The target is the tRNA threonylcarbamoyladenosine biosynthesis protein TsaE from Gammaproteobacteria.

Target sequence: MKKYLPSTEATEQFGAALWTLLPEKGVIFLQGDLGMGKTTLVRGFLRASGFKGAVKSPTFTLVEEYTLGERKIFHFDLYRLNDPEELEWIGIRDYFEQNCLCFIEWAERGTGFLPQPELIISLTAEGLGRNIRFNTVSHD

Starting nanobody (VHH), numbered sequentially along the chain: QVQLQESGGGLVQAGGSLRLSCAASGNTSGIEVTGWYRQAPGKEREFVAGILGDFTSYADSVKGRFTISRDNAKNTVYLQMNSLKPEDTAVYYCAAYDDNSYRIYWGQGTQVTVSS

Modelled complex:
């Protein structure tokens, strides 16, 4: 599936649409270069799910945590990861054991220490806007 | 504006089947994503299934039993529910994202009751 997003507002609103599409638990990889709108998608999703606080890029913090009632949403950005083994040192497996939906940017930096994603979402430039693509990953 | 109307709910014995419909009316040309949610008494609303073009997504509790589909000619999204269990008892809601208005619209819900 492929769709054109002409603006930041369109990207955020499509992020809100993901709330009607994504399950309550799982791992989602977000692909795209810096500035392609990955965090904007997550912001839209969180707003639609009822989160009212600020949504910040996890580029410098590695992870941002959002609590929605009994559920947790984790948003990782591995761009600044020097060695995938660092994920083990921070106890990354404990995050995936929770009842949570995880968005992971720059997942290739964590090769060998991340689970298989349920879905890969890719953002690429097209003219002045962005194309978004969905790829399903089967575990079975 | 977009209006959504669910139908097809009712009372069914465990092991039975129902087909829910979510009919969209109004300016439906921008409807991109449609999903089903359910809410049992005393519980939070939970995701059931979603559809975007050919991509479909399901909650783990319904995988293999429920199928979401779309008939573009009728502006209708269906939820085929097979092998129903008492735990599936809930009010079922549809929601649709409209790319023209950048809004999510909700239906009023349809009751599904599965008896033992």
């Amino acid at each position: 599936m492929k769709k054109y997003l002409p603006s930041t507002e369109a990207t955020e609103q499509f992020g809100a649409a993901l709330w009607t599409l994504l399950p309550e638990k799982g791992v989602i990889f977000l692909q795209g270069d810096l500035g392609m709108g990955k965090t904007t998608l997550v912001r839209g999703f969180l707003r639609a799910s009822g989160f009212k606080g600020a949504v910040k890029s996890p580029t410098f913090t590695l992870v941002e945590e959002y609590t929605l009632g009994e559920r947790k949403i984790f948003h990782f950005d591995l761009y600044r990861l020097n060695d995938p083994e660092e994920l083990e040192w921070i106890g990354i497996r404990d995050y995936f054991e929770q009842n949570c939906l995880c968005f992971i940017e720059w997942a290739e930096r964590g090769t060998g220490f991340l689970p298989q994603p349920e879905l890969i979402i890719s953002l690429t430039a097209e003219g002045l806007g962005r194309n978004i693509r969905f790829n399903t990953v089967s575990h079975d | 504006q977009v209006q959504l109307q669910e139908s097809g709910g009712g009372l069914v014995q465990a092991g039975g089947s129902l087909r829910l419909s979510c009919a969209a009316s109004g300016n439906t040309s921008g409807i991109e994503v449609t999903g089903w949610y359910r809410q049992a008494p005393g519980k939070e609303r939970e995701f059931v299934a979603g559809i975007l073009g050919d991509f479909t997504s399901y909650a783990d509790s319904v995988k293999g039993r429920f199928t979401i589909s779309r008939d573009n000619a009728k502006n209708t999204v269906y939820l085929q529910m097979n092998s129903l269990k008492p735990e599936d008892t809930a009010v079922y809601y549809c929601a649709a994202y409209d790319d023209n208005s950048y809004r999510i619209y909700w239906g009023q819900g349809t009751q599904v009751t599965v008896s033992s």

All structures and binding outcomes described here come from computation, and none has been measured.

The first step puts aspartate in place of Glu32, a CDR1 residue of the binder that forms a salt bridge with target Lys3. The result is a predicted loss, and the starting design remains the baseline. Asp32 keeps the salt bridge, while binder Asp99 and Tyr102 pick up packing against target Lys3 and Pro6, respectively. These contacts do not explain the loss.

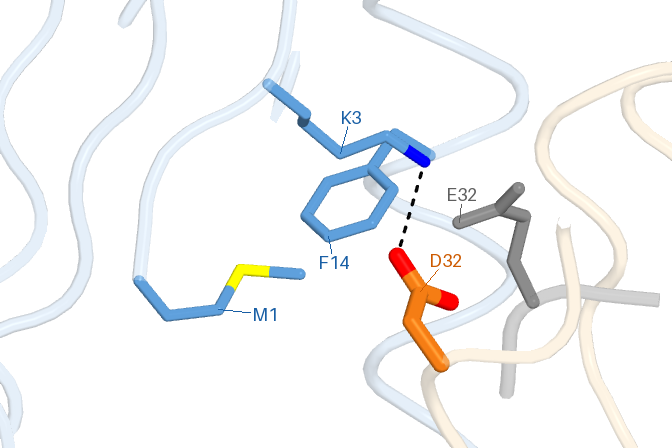
Aspartate in place of binder Glu32 near target Met1, Lys3 and Phe14, with the old side chain in gray, the new one in orange and target residues in blue. These views use one predicted model apiece and draw its polar contacts as dashes; the text follows the consensus of the predictions, so the two can differ.

Step 2 places histidine at the CDR3 position of Tyr102, which rests against Gln13 on a target helix. Predicted binding is essentially unchanged, so tyrosine stays. His102 still lies against that glutamine and adds a hydrogen bond to it. The new bond may be worth little because it replaces bonds that both polar groups could make with water.

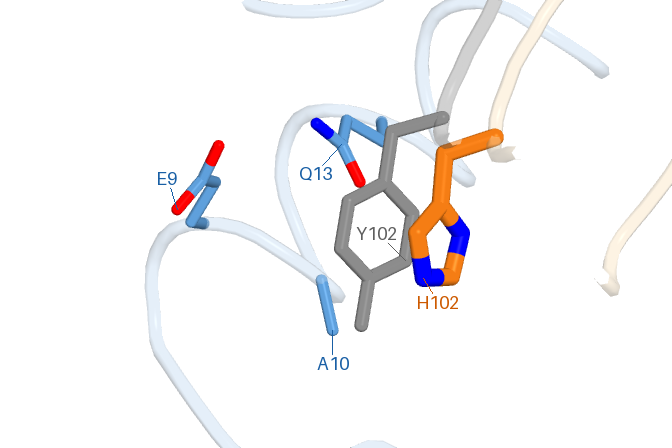
Histidine in place of binder Tyr102, with target Glu9, Ala10 and Gln13.

Step 3 combines two CDR2 mutations, tryptophan in place of Gly50 and isoleucine in place of Leu52. The glycine only grazes target Thr20 and Leu21, whereas the leucine contacts target Met1, Leu21 and Phe134. Together they give a predicted gain, and both enter the baseline. Trp50 and Ile52 each meet target Phe134, and Ile52 also reaches target Lys3. The pose shifts: binder Val33 leaves target Thr20 and Leu21 for Phe14, and framework Tyr37 moves its hydrogen bond from the backbone of target Trp19 to that of Leu21, against which it now packs. Fuller burial of this hydrophobic surface is a plausible cause, although neither mutation can be credited alone.

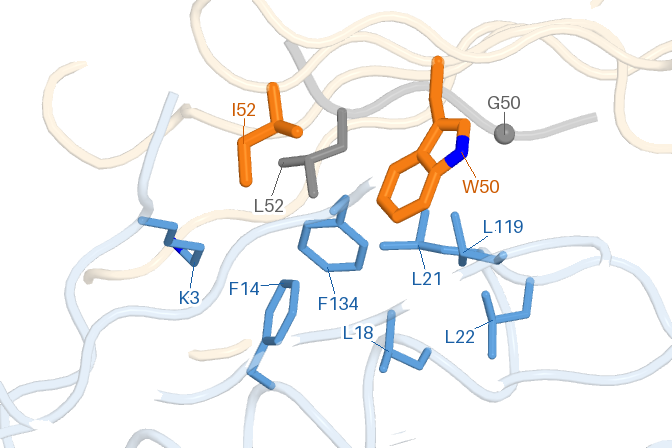
Tryptophan in place of binder Gly50 and isoleucine in place of Leu52, with target residues including Lys3, Phe14, Leu21 and Phe134.

In step 4, threonine goes in place of Ile52, which contacts target Lys3 and Phe134, and alanine in place of CDR2 Ser57, which only brushes target Thr136. A large predicted loss follows, and both are discarded. The variant has no reliable bound pose. A hydroxyl beside the target's phenylalanine ring could be unfavorable, but its effect cannot be separated from that of the alanine.

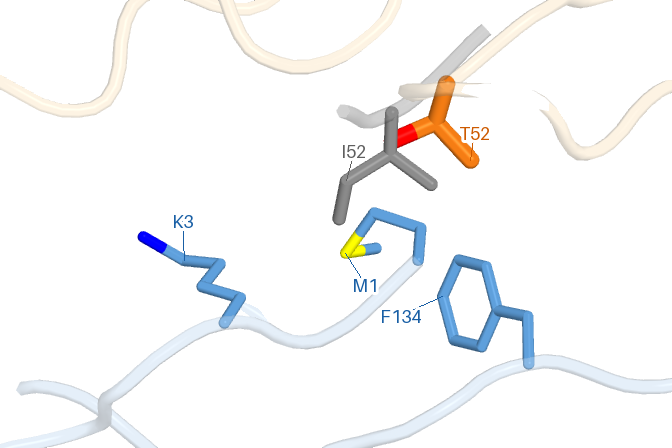
Threonine in place of binder Ile52, with target Met1, Lys3 and Phe134.

Step 5 tests histidine in place of Tyr97, a CDR3 residue lying against Phe14 and Ala17 of the target helix. The predicted loss is large, and the baseline keeps tyrosine. No dependable pose emerges. Since this is a single mutation, it suggests that a smaller, more polar ring cannot cover this nonpolar patch adequately.

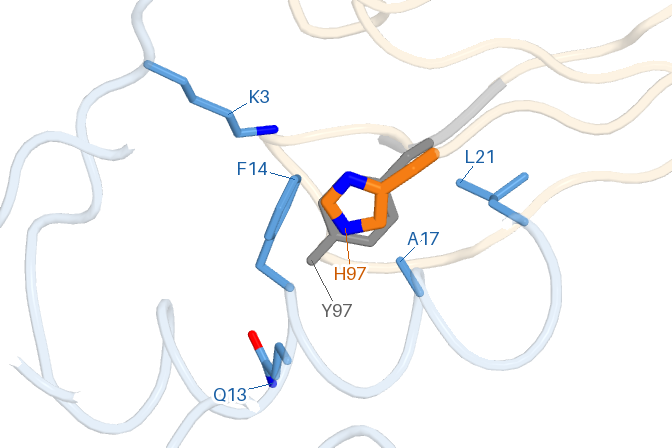
Histidine in place of binder Tyr97, with target residues including Gln13, Phe14, Ala17 and Leu21.

Step 6 returns to aspartate in place of Glu32, now in the binder carrying Trp50 and Ile52, where the glutamate still pairs with target Lys3. This time there is a predicted gain, and Asp32 joins the baseline. The salt bridge persists, so the contacts alone do not account for the contrast with step 1. The shifted pose may suit the shorter acid, which would make the preferred length depend on how the binder sits.

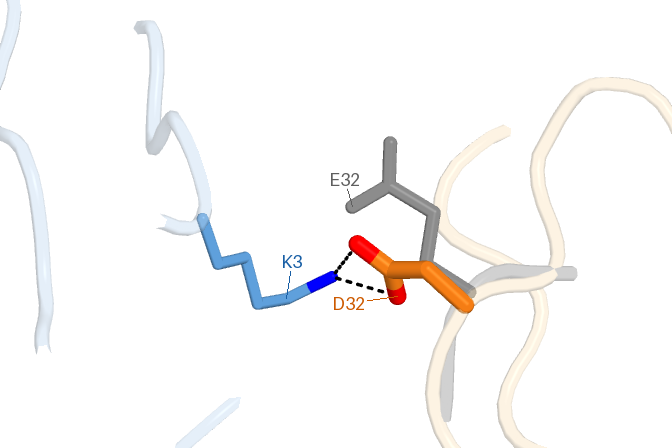
Aspartate in place of binder Glu32, with target Lys3.

Step 7 introduces serine in place of CDR1 Val33 and leucine in place of CDR2 Phe55. The valine touches target Phe14, and the phenylalanine spreads across target Leu119, Phe134, Asn135 and Thr136. The pair brings a large predicted loss and is not kept. The complex cannot be modelled with confidence. Both mutations shrink a nonpolar side chain at the interface, so either or both may be responsible.

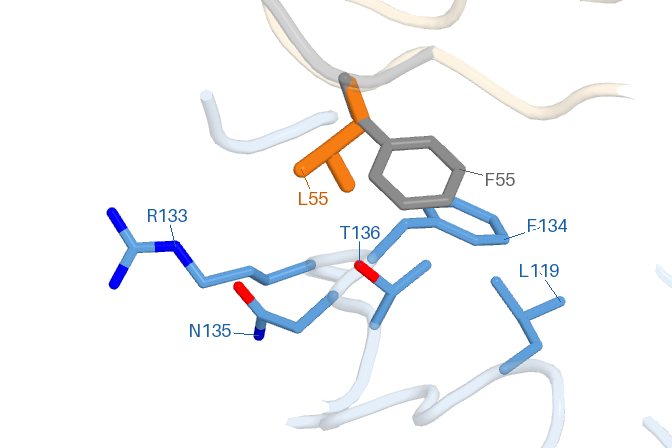
Leucine in place of binder Phe55, with the variant laid onto the earlier design's pose beside target Leu119, Phe134, Asn135 and Thr136.

Step 8 puts leucine in place of Ser57, which has no consistent contact with the target in the current baseline. This yields a predicted gain, and the mutation is carried forward. Leu57 reaches Pro23 in a target loop. The longer hydrocarbon side chain probably helps by covering a proline ring that serine leaves unused.

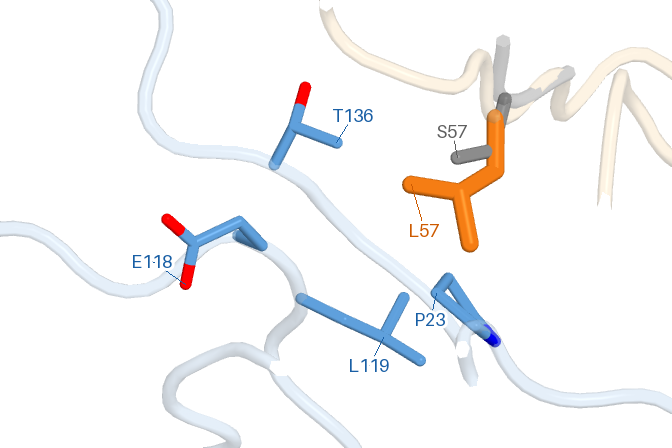
Leucine in place of binder Ser57, with target Pro23, Glu118, Leu119 and Thr136.

In step 9, valine stands in place of Ile52, the binder residue set against target Lys3 and Phe134. The prediction shows neither gain nor loss, and isoleucine is retained. Val52 gives up the lysine but keeps the phenylalanine. Packing against the lysine thus appears dispensable at this position, at least while a branched nonpolar side chain meets the ring.

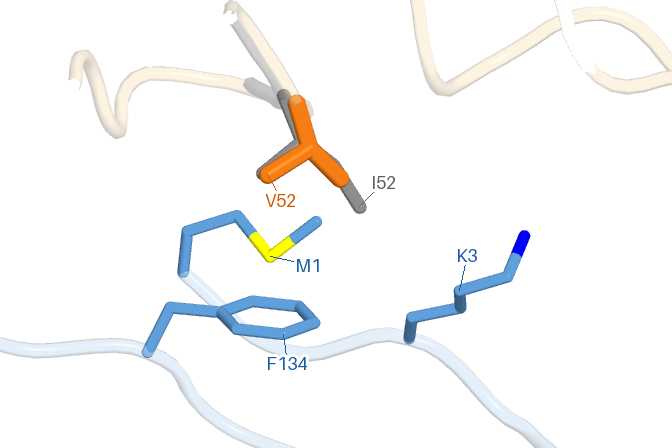
Valine in place of binder Ile52, with target Met1, Lys3 and Phe134.

Step 10 examines tyrosine in place of Phe55, whose ring covers target Leu119, Phe134, Asn135 and Thr136. It produces a predicted loss, leaving the baseline as it was. Tyr55 preserves all of those contacts and adds target Met1, so lost packing is not an evident explanation. The hydroxyl may be partly buried without a hydrogen-bonding partner.

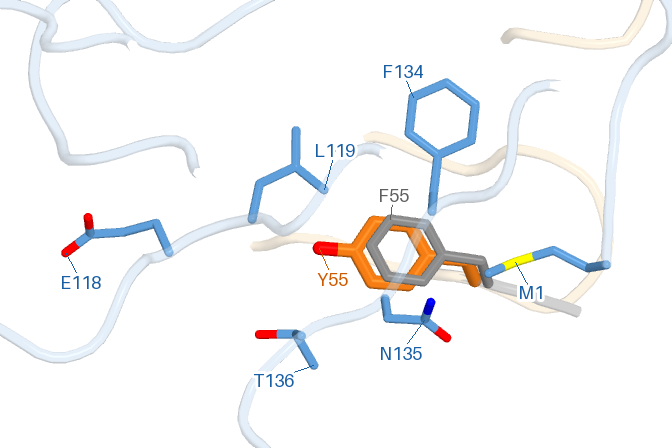
Tyrosine in place of binder Phe55, with target residues including Met1, Leu119, Phe134 and Thr136.

Step 11 installs tryptophan in place of Asp32, which both packs and forms a salt bridge with target Lys3. Predicted binding holds about level, and aspartate stays. Trp32 contacts target Lys3, Leu5, Phe14 and Ile132, and binder Trp50 gains target Leu119. However, the salt bridges to the lysine from both position 32 and binder Asp99 disappear. Added hydrophobic burial seems roughly to offset the lost charge pairing.

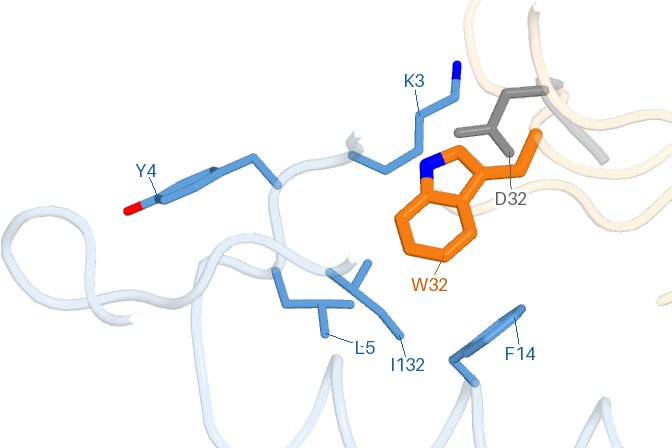
Tryptophan in place of binder Asp32, with target Lys3, Tyr4, Leu5, Phe14 and Ile132.

Step 12 restores glycine in place of Trp50 and leucine in place of Ile52. Both outgoing residues contact target Phe134, and the isoleucine also touches target Lys3. The reversal causes a large predicted loss and is dropped. Gly50 makes no lasting contact, while Leu52 meets target Met1 and Phe134. Binder Val33 loses target Phe14, and binder Tyr102 loses target Glu9. A new hydrogen bond from binder Tyr37 to the backbone of target Thr20 and a salt bridge from binder Lys63 to target Glu118 evidently do not compensate. This supports the value of the Trp50 and Ile52 pair without separating their roles.

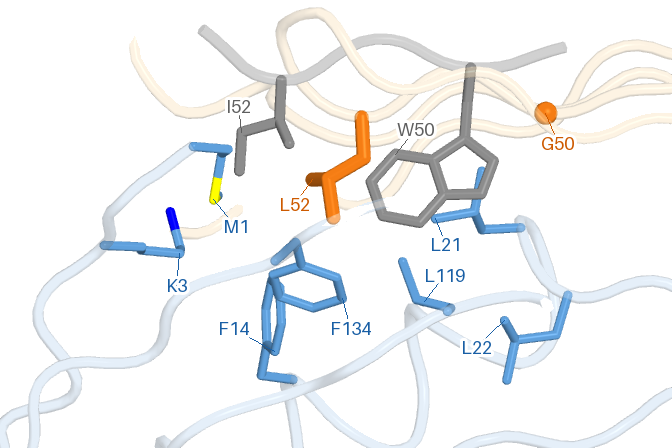
Glycine in place of binder Trp50 and leucine in place of Ile52, with target residues including Met1, Lys3, Phe14 and Phe134.

Step 13 pairs isoleucine in place of Phe55 with serine in place of Tyr97. The former ring covers target Leu119 and Phe134 through Thr136, and the latter covers target Phe14 and Ala17. The outcome is a large predicted loss, so the baseline keeps both aromatics. Ile55 holds only target Phe134 and Asn135, and Ser97 scarcely reaches target Ala17 and Leu21. Binder Phe47, Trp50 and Leu57 find new contacts with target Glu24, Leu119 and Glu118, respectively, while binder Ile52 and Tyr102 lose target Lys3 and Glu9. Reduced nonpolar coverage is the likely cause, though the share of each mutation is unknown.

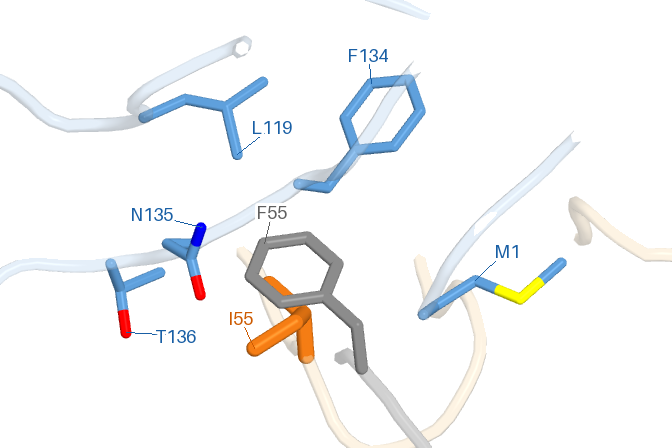
Isoleucine in place of binder Phe55, with target Met1, Leu119, Phe134, Asn135 and Thr136.

Step 14 sets asparagine in place of Asp99, a CDR3 residue that forms a salt bridge with target Lys3. No appreciable change is predicted, and the mutation is not adopted. Asn99 hydrogen-bonds to the same lysine. A neutral partner may suffice because binder Asp32 already supplies a negative charge nearby.

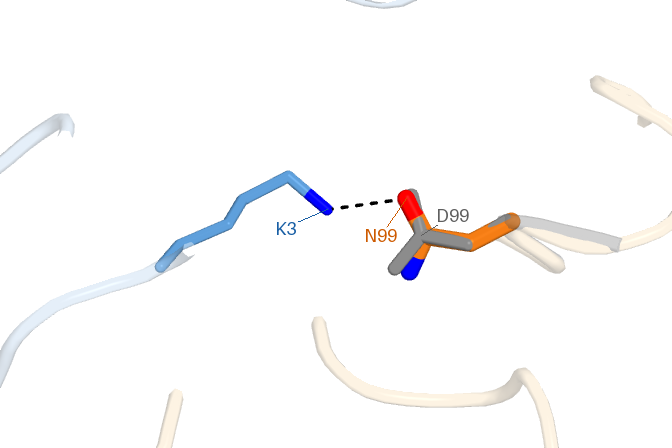
Asparagine in place of binder Asp99, with target Lys3.

Step 15 uses alanine in place of CDR3 Ile104, which lies along Ala17, Thr20 and Leu21 of the target helix. A predicted loss results, and isoleucine remains. Ala104 makes only marginal contact with the threonine, suggesting that a methyl group is too short to fill the space against this helix.

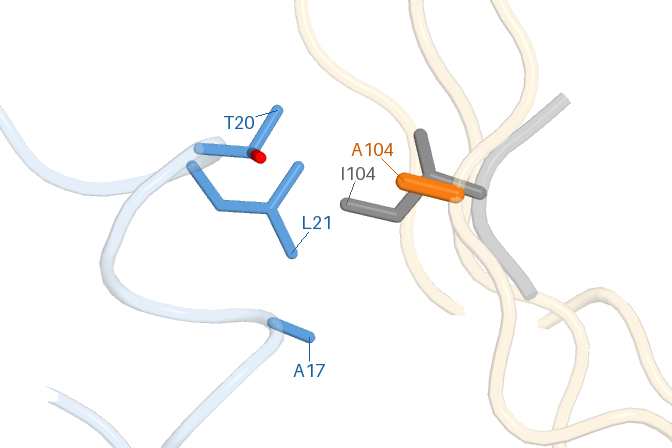
Alanine in place of binder Ile104, with target Ala17, Thr20 and Leu21.

The best design overall is the baseline established in step 8, carrying Asp32, Trp50, Ile52 and Leu57. It shows a large predicted gain over the start, and its interface is modelled with confidence.

Final sequence: QVQLQESGGGLVQAGGSLRLSCAASGNTSGIDVTGWYRQAPGKEREFVAWIIGDFTLYADSVKGRFTISRDNAKNTVYLQMNSLKPEDTAVYYCAAYDDNSYRIYWGQGTQVTVSS

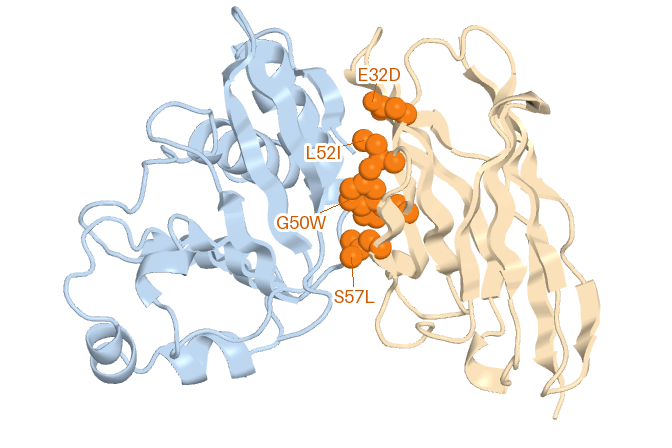
The whole final complex, with the target in pale blue, the binder in pale orange and side chains that differ from the start as orange spheres.

The predictions favor a binder that covers two largely nonpolar regions of TsaE. Around target Phe134 and Leu119, they favor Trp50 together with isoleucine or valine at binder position 52, and phenylalanine over tyrosine at 55. Along the helix bearing target Phe14, Ala17, Thr20 and Leu21, they favor tyrosine at binder position 97 and a substantial aliphatic side chain at 104. Binder Val33 and framework Tyr37 and Trp106 also contact this helix, although none is tested alone. Leucine at binder position 57 usefully extends coverage to target Pro23.

The remaining tested positions are more tolerant. Near target Lys3, aspartate or tryptophan serves at binder position 32 in the final design, and aspartate or asparagine at 99, while 102 accepted histidine in the starting design. The predictions chiefly disfavor smaller or more polar side chains over the nonpolar regions, particularly at binder positions 97 and 104, and an added contact or hydrogen bond does not by itself bring a predicted gain.